The site on this DUF1488 family protein from Lichenibacterium poses a problem of solvation. It is rich in acidic side chains and includes a helix that runs out into a loop, exposing backbone polar groups. An antibody Fv that covers this surface displaces water from those groups and has to compensate for the loss. All structures and binding effects described here are predicted by computation, and none has been measured in the laboratory.

The target sequence is: MPLKPTRLPAEEERFEVRFIMREGEEEVDCFVDESAIEDLDGGEDDALVERFGRHRALFEAIASWLHDEGEIPRVELHHVVQFRER

The starting Fv is: VH: QVHLVQSGSELKKPGASVKVSCKASGYSITDYSMKWVRQAPGQGLEWMGWIRAGFGLTAYAQGFTGRFVFSLDTSVDTAFLEISSLKTEDTGIYYCATSAPEIDSSGDYYVVPHAVWGRGTLVTVSS VL: QSVLTQPPSASGTPGQSVNISCSGSSSNIGRNYVYWYQQLPGTAPKLLIYRNNKRPSGVPDRFSGSKSDTSASLAISGLRSEDEADYYCATTDDSSMILLFGGGTKLTVL

In silico complex, binder last:
């Protein structure tokens, strides 16, 4: 897996969570949209970033997959579905 | 290190089928998706879609959602493109391409997307 | 399908610089990585630039890429006769994970 996790905190934005991963010394912005998080951790009163945090390892794996395929690592619901079917 | 070897040229009549192969070496085809690109004579490049190992993981670009089928044989690291009911407008060069790992001079590992291409397979469809 | 627009041709003299433009939209270049390919006559495409501005191993640093808003540019400095080729930009369409190629630019080195 070429993207590596960081200890940097994730940040909640309006409809997504932004988090940082690393390729070598380079920091890479990664994103997970609200619908992908809701699919895995839906309907609760917790903040989006807290719900993301409970599934962070999975979203990091998907972001790394997208990045390796040449995509901006912006995780959307259909990527979660595709990744689980592999 | 990573390279893709494609099958030889094909000459076909309209209505026939063709199956182009793309054998990978230096990596497993389960590591990255295999992409297919068409180039008609004298024309630009056209991205056809991709296939990745795993159940149900294919995507076809608009215009390639019918007579074009991608498949893999992971036991021999070979991808295939099959075109059925060939038409004269299917004439062109068909390329396979994939991502490749690289190691820089510092020893850092990274992936270069869409980096490795086969030399292409000319498919000619004429009556 | 979205369209990436490149000039159909460009030219320069040996030793000079040339820029090849690629115009797209907010749904493609505006939110996705840009790639550049060189295609010498009778050969497969060769990746020159990936993820907007990075060079694969073996690509000389006289090739450079940049992106601003919905446009991208390939710069070639120190032109050589062997740079005479077709050049294609590519990016992902919005949500498809399928690349979209520009129409190509034929570079002539005079």
């Amino acid at each position: 897996m070429p993207l590596k996790p960081t200890r940097l905190p994730a940040e909640e934005e309006r409809f997504e969570v932004r988090f940082i991963m690393r390729e070598g010394e380079e920091e890479v912005d990664c994103f997970v949209d609200e619908s992908a998080i809701e699919d895995l951790d839906g309907g609760e009163d917790d903040a989006l970033v807290e719900r993301f945090g409970r599934h962070r390892a999975l979203f990091e794996a998907i972001a790394s997959w997208l990045h390796d395929e040449g995509e901006i690592p912006r995780v959307e619901l259909h990527h979660v579905v595709q990744f689980r079917e592999r | 290190q990573v390279h893709l070897v494609q099958s030889g040229s094909e000459l076909k009549k309209p209505g026939a089928s063709v199956k182009v192969s793309c054998k990978a070496s230096g990596y497993s085809i389960t590591d990255y998706s295999m992409k297919w690109v068409r180039q008609a004579p004298g024309q630009g490049l056209e991205w056809m879609g991709w296939i990745r190992a795993g159940f149900g993981l294919t995507a076809y670009a608009q215009g390639f959602t019918g007579r074009f089928v991608f498949s893999l044989d992971t036991s021999v690291d070979t991808a295939f493109l099959e075109i059925s009911s060939l038409k004269t407008e299917d004439t062109g060069i068909y390329y396979c391409a994939t991502s490749a790992p690289e190691i820089d001079s510092s020893g850092d590992y990274y992936v270069v997307p869409h980096a490795v291409w086969g030399r292409g397979t000319l498919v000619t469809v004429s009556s | 399908q979205s369209v990436l627009t490149q000039p159909p041709s460009a030219s320069g003299t040996p030793g000079q610089s040339v820029n090849i433009s690629c115009s797209g939209s907010s749904s493609n270049i505006g939110r996705n990585y840009v790639y550049w390919y060189q295609q010498l006559p009778g050969t497969a495409p060769k990746l020159l630039i990936y993820r907007n501005n990075k060079r694969p191993s073996g690509v000389p640093d006289r090739f450079s890429g940049s992106k601003s808003d919905t446009s991208a540019s390939l710069a070639i400095s120190g032109l050589r006769s062997e740079d005479e080729a077709d050049y294609y930009c590519a990016t992902t369409d919005d949500s498809s994970m399928i690349l979209l190629f520009g129409g190509g630019t034929k570079l002539t080195v005079l």

Numbering runs sequentially along each chain and follows no antibody scheme. Binder residues carry the prefix VH or VL, and unprefixed residues belong to the target. Each variant is built on, and compared with, the baseline, meaning the best design so far.

## Variant 1: VH V111K

VH V111, in CDR-H3, rests against the target's P2 and D68, and is swapped for lysine. The swap is instructive because it is predicted to impair binding severely. No reliable arrangement of the complex emerges, so the reason is conjectural: a long, charged chain may not fit where a compact valine sits, even beside an aspartate. The starting design remains the baseline.

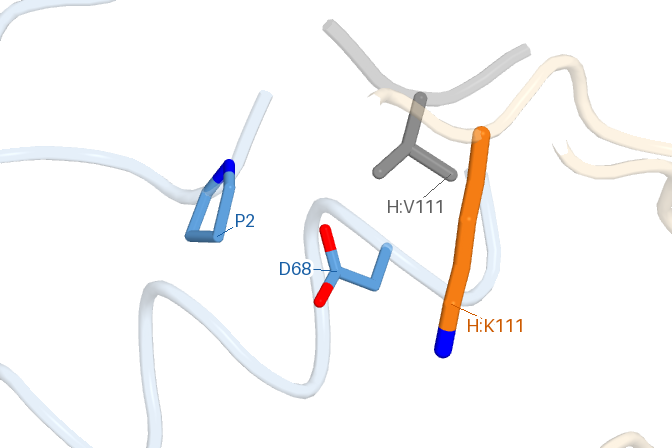
VH V111K beside P2 and D68, with the old side chain gray, the new one orange and target residues blue. The close-ups each come from a single predicted structure, whose polar contacts are dashed; the text follows the consensus of the predictions, so the two can differ.

## Variant 2: VH S33H and VH L57M

VH S33, in CDR-H1, hydrogen bonds to E69 through both backbone and side chain, while VH L57, in CDR-H2, lies against Q82 and R86. With histidine and methionine in their respective places, the modelled variant binds more favorably than the baseline. The histidine keeps the backbone bond, contacts W65 and E69, and hydrogen bonds to W65. The methionine touches W65 and R86. Fuller coverage of the tryptophan probably helps, although this variant cannot divide the credit. Both swaps are carried forward.

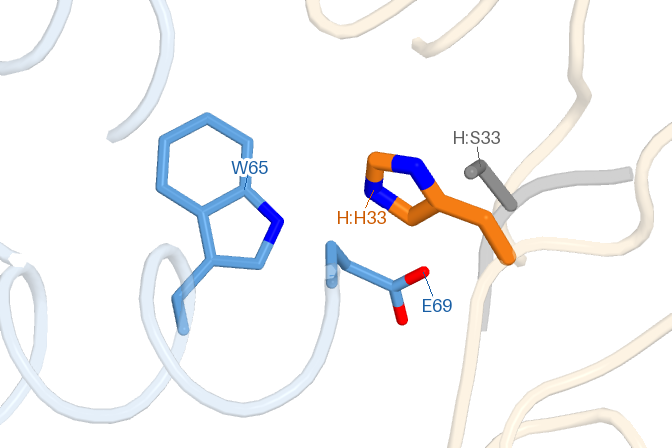
VH S33H with target residues W65 and E69.

## Variant 3: VL D94G

VL D94, in CDR-L3, holds its carboxylate near that of E71. Swapping it for glycine is expected to make the binder superior to the baseline. The glycine only grazes E71, so the gain plausibly comes from removing a negative charge near an acidic surface, though added loop flexibility could contribute. This swap joins the baseline.

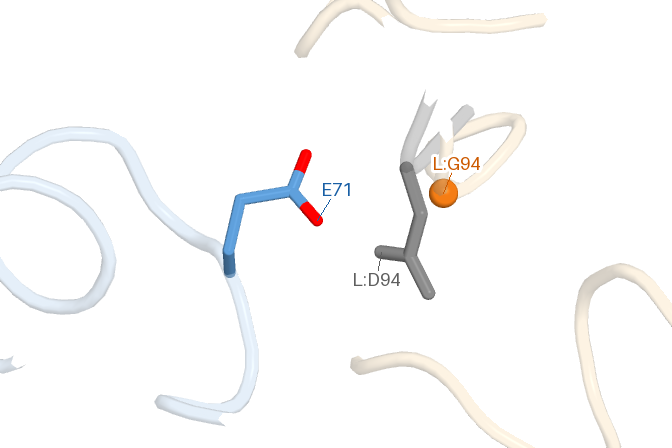
VL D94G with target residue E71.

## Variant 4: VH F55R and VL R51T

VH F55, which leans on R86 from CDR-H2, becomes arginine. VL R51, in CDR-L2, which forms a salt bridge with E23 and hydrogen bonds to the backbone and side chain of H67, becomes threonine. Together the swaps sharply reduce predicted affinity, and neither is kept. The binder cannot be placed with confidence. Repulsion from R86 and loss of the E23 and H67 contacts are both credible causes.

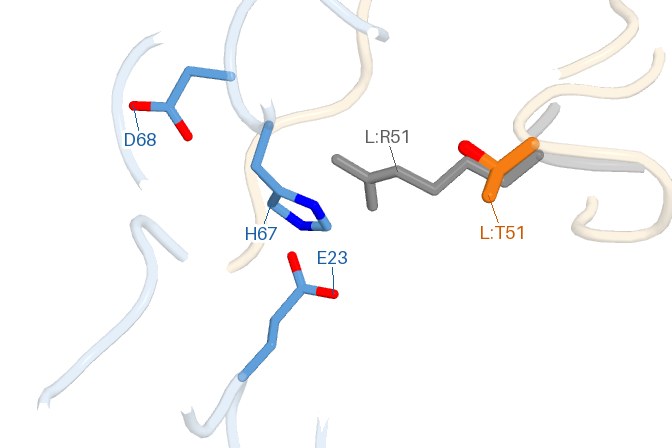
VL R51T with target residues E23, H67 and D68.

## Variant 5: VH S99K

VH S99, at the base of CDR-H3, hydrogen bonds to the backbone of D68. With lysine here, the variant is computed to bind far less tightly than the baseline, so serine stays. There is no dependable structure to inspect, but a space suited to a small hydroxyl group may be too cramped for lysine.

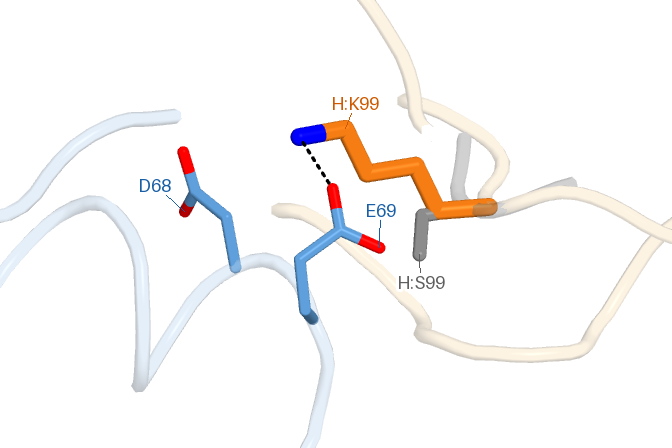
VH S99K with target residues D68 and E69.

## Variant 6: VH S99G and VL K54L

Glycine replaces VH S99, the partner of the D68 backbone, and leucine replaces VL K54, which pairs with E26 from CDR-L2. The combination merits attention because it impairs predicted binding, and it is set aside. Neither new residue holds a lasting contact with the target. A salt bridge appears between VH D108 and K4, but apparently does not make up for the polar interactions removed.

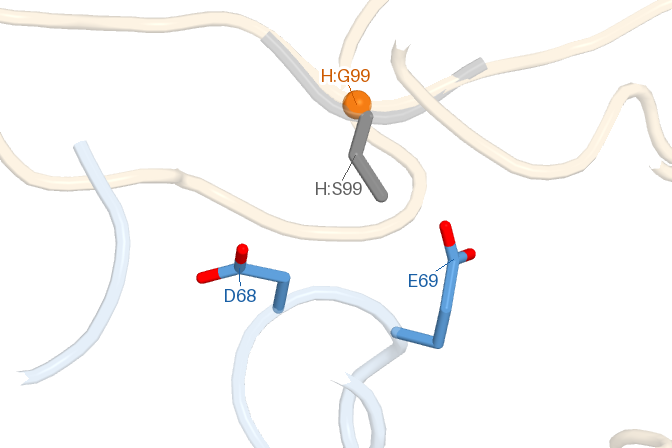
VH S99G with target residues D68 and E69.

## Variant 7: VH H33S

VH H33, which lies against W65 and E69 and hydrogen bonds to both, returns to serine. In the modelled complex, this variant binds less favorably than the baseline. Serine recovers its original bonding to E69 but does not engage W65. Because VH M57 is still present, the comparison isolates a benefit of histidine, most likely its reach to the tryptophan. Histidine is retained.

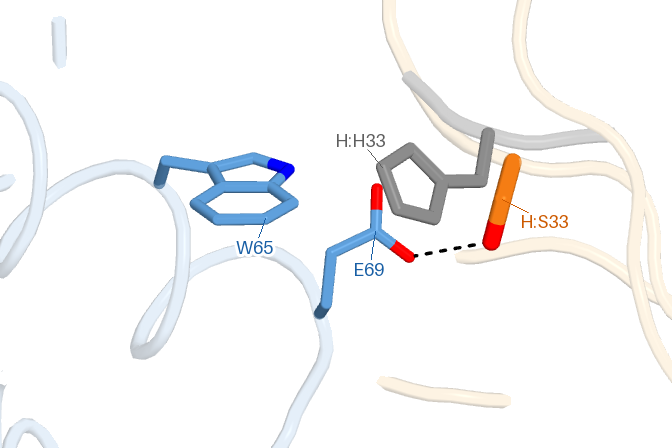
VH H33S with target residues W65 and E69.

## Variant 8: VH S99A and VL R51V

Alanine takes the place of VH S99, bonded to the D68 backbone, and valine that of VL R51, which engages E23 and H67. The resulting binder is predicted to be inferior to the baseline and is dropped. Alanine only brushes D68 and valine has no persistent partner, although VH P113 gains contact with E69. Both swaps remove hydrogen bond donors, which probably explains the decline, but their shares are unknown.

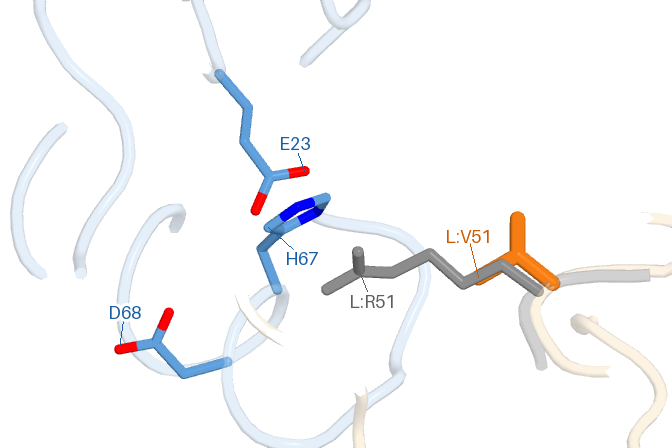
VL R51V with target residues E23, H67 and D68.

## Variant 9: VL Y35R

VL Y35, in CDR-L1, sits against G70 and hydrogen bonds to its backbone. The swap to arginine greatly reduces computed affinity, and tyrosine stays. Arginine still touches G70 and bonds to the backbones of E69 and G70. Meanwhile VH P113 gains contact with E69, and VH H114 loses its bond to the E69 backbone. These contacts hardly explain so large a loss. Burying a charge and displacing the histidine's bond may both be costly.

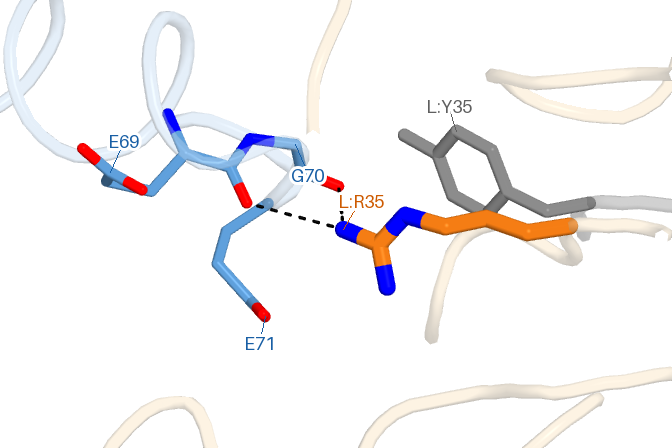
VL Y35R with target residues E69, G70 and E71.

## Variant 10: VL N32F and VL K54R

VL N32, in glancing contact with E71 and I72 from CDR-L1, becomes phenylalanine, and VL K54, the partner of E26, becomes arginine. This variant is predicted to bind much less tightly than the baseline and is discarded. Its bound geometry is uncertain. Arginine preserves the charge, so crowding by the new ring is a tempting explanation, but neither swap is tested alone.

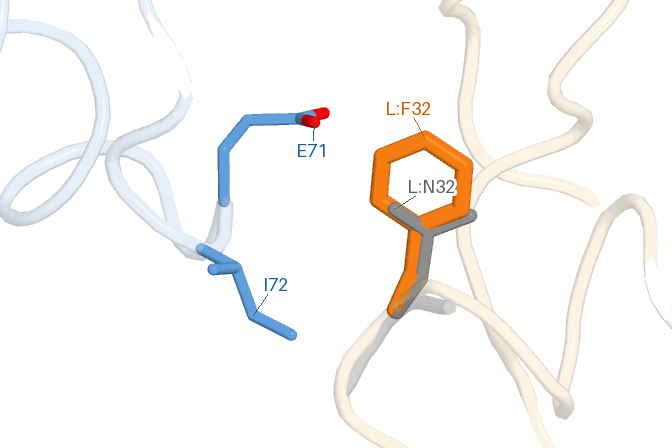
VL N32F, superimposed on the baseline complex, with target residues E71 and I72.

## Variant 11: VH F55W and VL G94D

VH F55, against R86, is enlarged to tryptophan, while VL G94, which skims E71, reverts to aspartate. The pair is of interest because it weakens modelled binding, leaving the baseline unchanged. Tryptophan still meets R86, and aspartate makes no consistent target contact, so the contacts offer no clear cause. The result agrees with the earlier preference for VL G94, though the larger ring may also carry a cost.

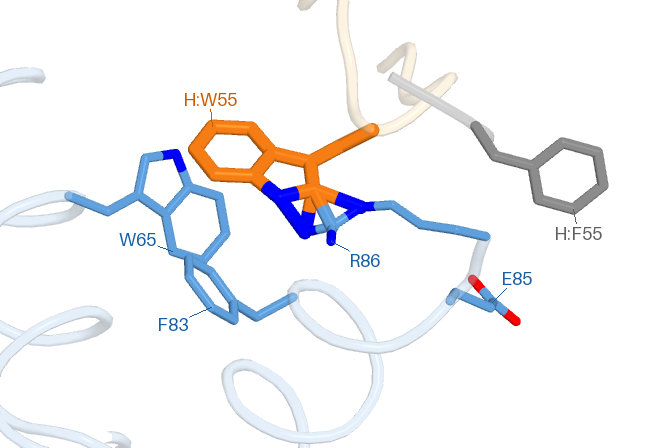
VH F55W with target residues W65, F83, E85 and R86.

## Variant 12: VH Y110D and VH P113I

Within CDR-H3, VH Y110 lies along E23 and VH P113 against G70. With aspartate and isoleucine in their respective places, the variant is computed to bind far less favorably than the baseline, and neither swap is adopted. No trustworthy complex is obtained. Aspartate could repel E23, and removing proline could alter the shape of the loop.

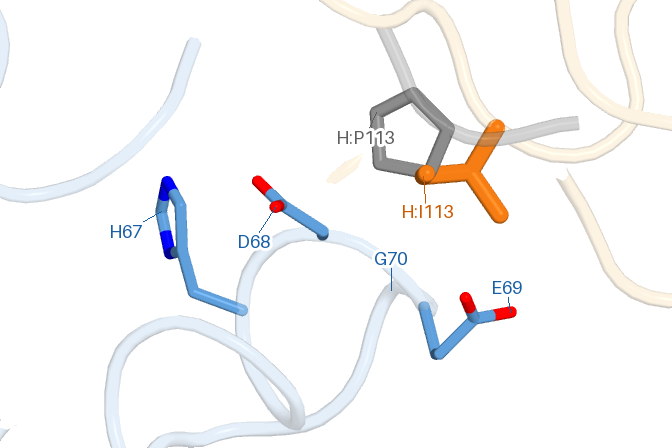
VH P113I with target residues H67, D68, E69 and G70.

## Variant 13: VH H33T

VH H33, which spans W65 and E69, is swapped for threonine. This is expected to make the binder markedly inferior to the baseline, so histidine remains. Threonine touches and hydrogen bonds to E69 but, like serine, misses W65. Elsewhere, VH Y32 loses contact with D68 and VH V111 loses a backbone bond to E23, while VH R52 meets W65 and VH P113 meets E69. The branched side chain may shift neighboring loops, which would explain why it fares worse than serine.

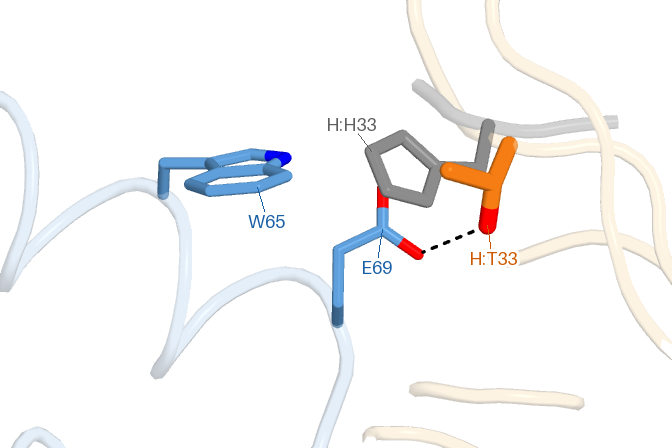
VH H33T with target residues W65 and E69.

## Variant 14: VH P113K

VH P113, in contact with G70, now changes alone, to lysine. The swap reduces predicted affinity drastically and is not kept. The binder's placement is again unresolved. As with isoleucine at this position, a larger side chain may fit poorly against the target's backbone, and the loop may miss the rigidity of proline.

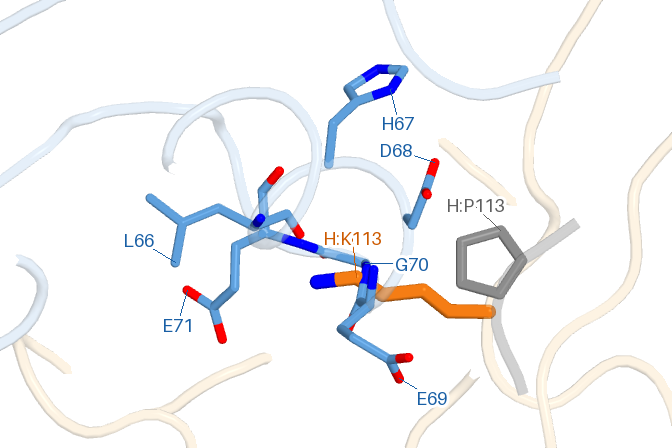
VH P113K, superimposed on the baseline complex, with target residues L66 through E71.

## Variant 15: VH H33S and VH H114M

Serine replaces VH H33, the partner of W65 and E69, and methionine replaces VH H114, which bonds to the E69 backbone from CDR-H3. The variant is predicted to bind far less tightly than the baseline, and both histidines stay. Serine bonds only to E69 and methionine finds no stable contact, although VH R52 gains a salt bridge with E69. Since VH H33S alone costs less, VH H114M probably adds to the loss by removing the bond to the target's backbone.

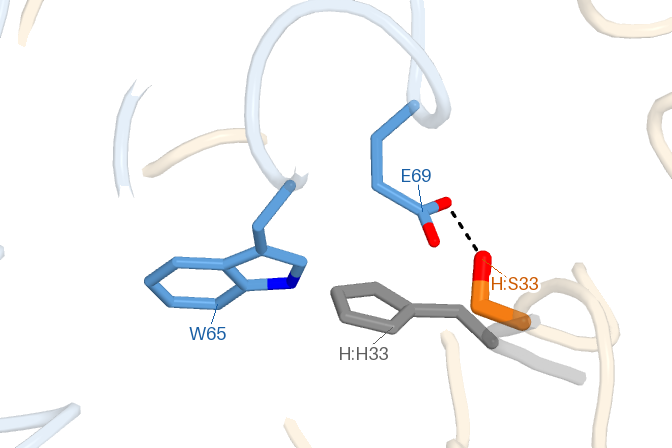
VH H33S with target residues W65 and E69.

## Variant 16: VL Y33N

VL Y33, in CDR-L1, covers E71 and I72. Its swap to asparagine is informative because it leaves predicted binding essentially unchanged. Asparagine hydrogen bonds to the G70 backbone, VH H114 gains contact with E69, and VL R51 loses its salt bridge with E23. The gains and losses appear to cancel, and the baseline keeps its tyrosine.

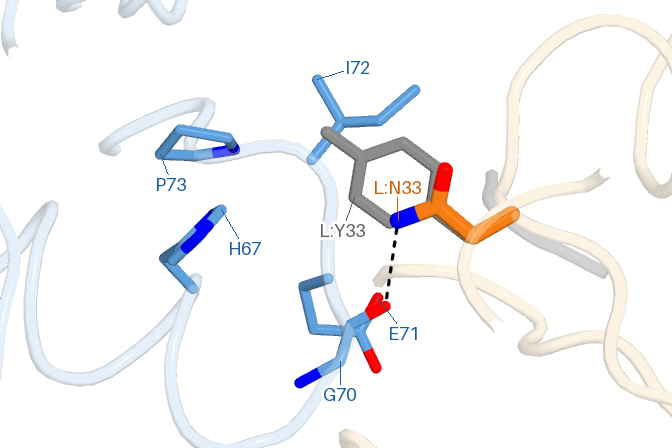
VL Y33N with target residues H67, G70, E71, I72 and P73.

## Variant 17: VH S99G and VL Y33T

VH S99, bonded to the D68 backbone, becomes glycine, and VL Y33, over E71 and I72, becomes threonine. In simulation, this variant binds much less favorably than the baseline and is rejected. No convincing structure results. Threonine may give up the ring's contacts without making asparagine's compensating bond, but its effect cannot be separated from the loss of the serine.

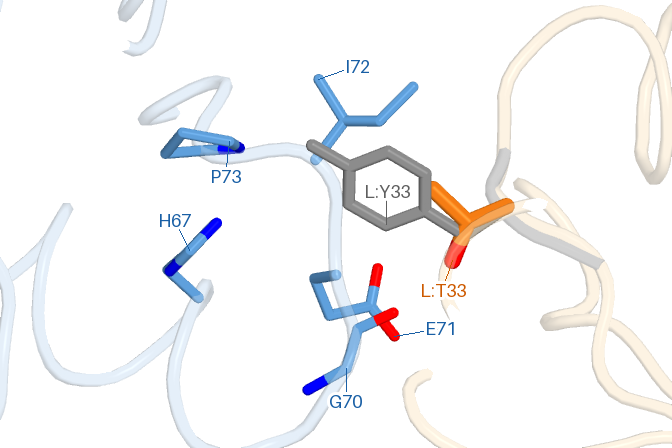
VL Y33T, superimposed on the baseline complex, with target residues H67, G70, E71, I72 and P73.

## The resulting design

The best design overall is variant 3, which carries VH S33H, VH L57M and VL D94G. It is predicted to bind far better than the starting Fv, with moderate confidence in the modelled interface.

Its sequence is: VH: QVHLVQSGSELKKPGASVKVSCKASGYSITDYHMKWVRQAPGQGLEWMGWIRAGFGMTAYAQGFTGRFVFSLDTSVDTAFLEISSLKTEDTGIYYCATSAPEIDSSGDYYVVPHAVWGRGTLVTVSS VL: QSVLTQPPSASGTPGQSVNISCSGSSSNIGRNYVYWYQQLPGTAPKLLIYRNNKRPSGVPDRFSGSKSDTSASLAISGLRSEDEADYYCATTDGSSMILLFGGGTKLTVL

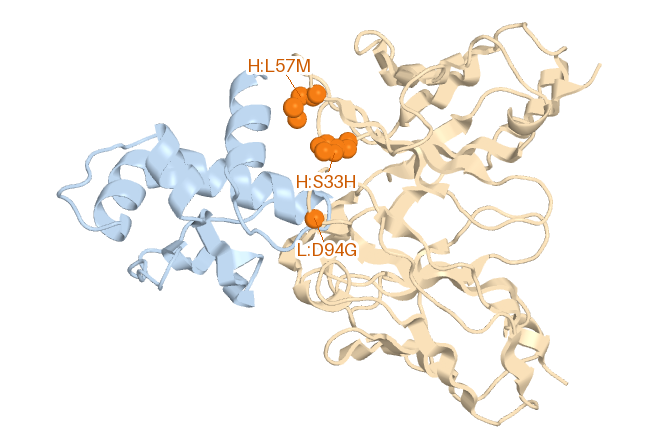
The final complex, with the target pale blue, the binder pale orange and side chains that differ from the start as orange spheres.

The predictions favor a binder that closely follows the target from W65 to I72. Histidine is preferred at VH 33, where it reaches both W65 and E69, with VH M57 and VL M97 also against the tryptophan. The backbone from D68 to G70 is best served by the hydrogen bonding side chains of VH S99, VH H114 and VL Y35, alongside the compact VH V111 and VH P113. VL 33 accepts tyrosine or asparagine, and VL 94 does better with glycine than with aspartate.

Positive charge appears useful where it has a defined partner, as VH K35 does in E69, VL R51 in E23 and VL K54 in E26, although none is tested in isolation. The acidity of the site is no general invitation to add more. The predictions argue against lysine at VH 99, VH 111 or VH 113 and arginine at VL 35, where shape and hydrogen bond geometry seem to matter more than complementary charge.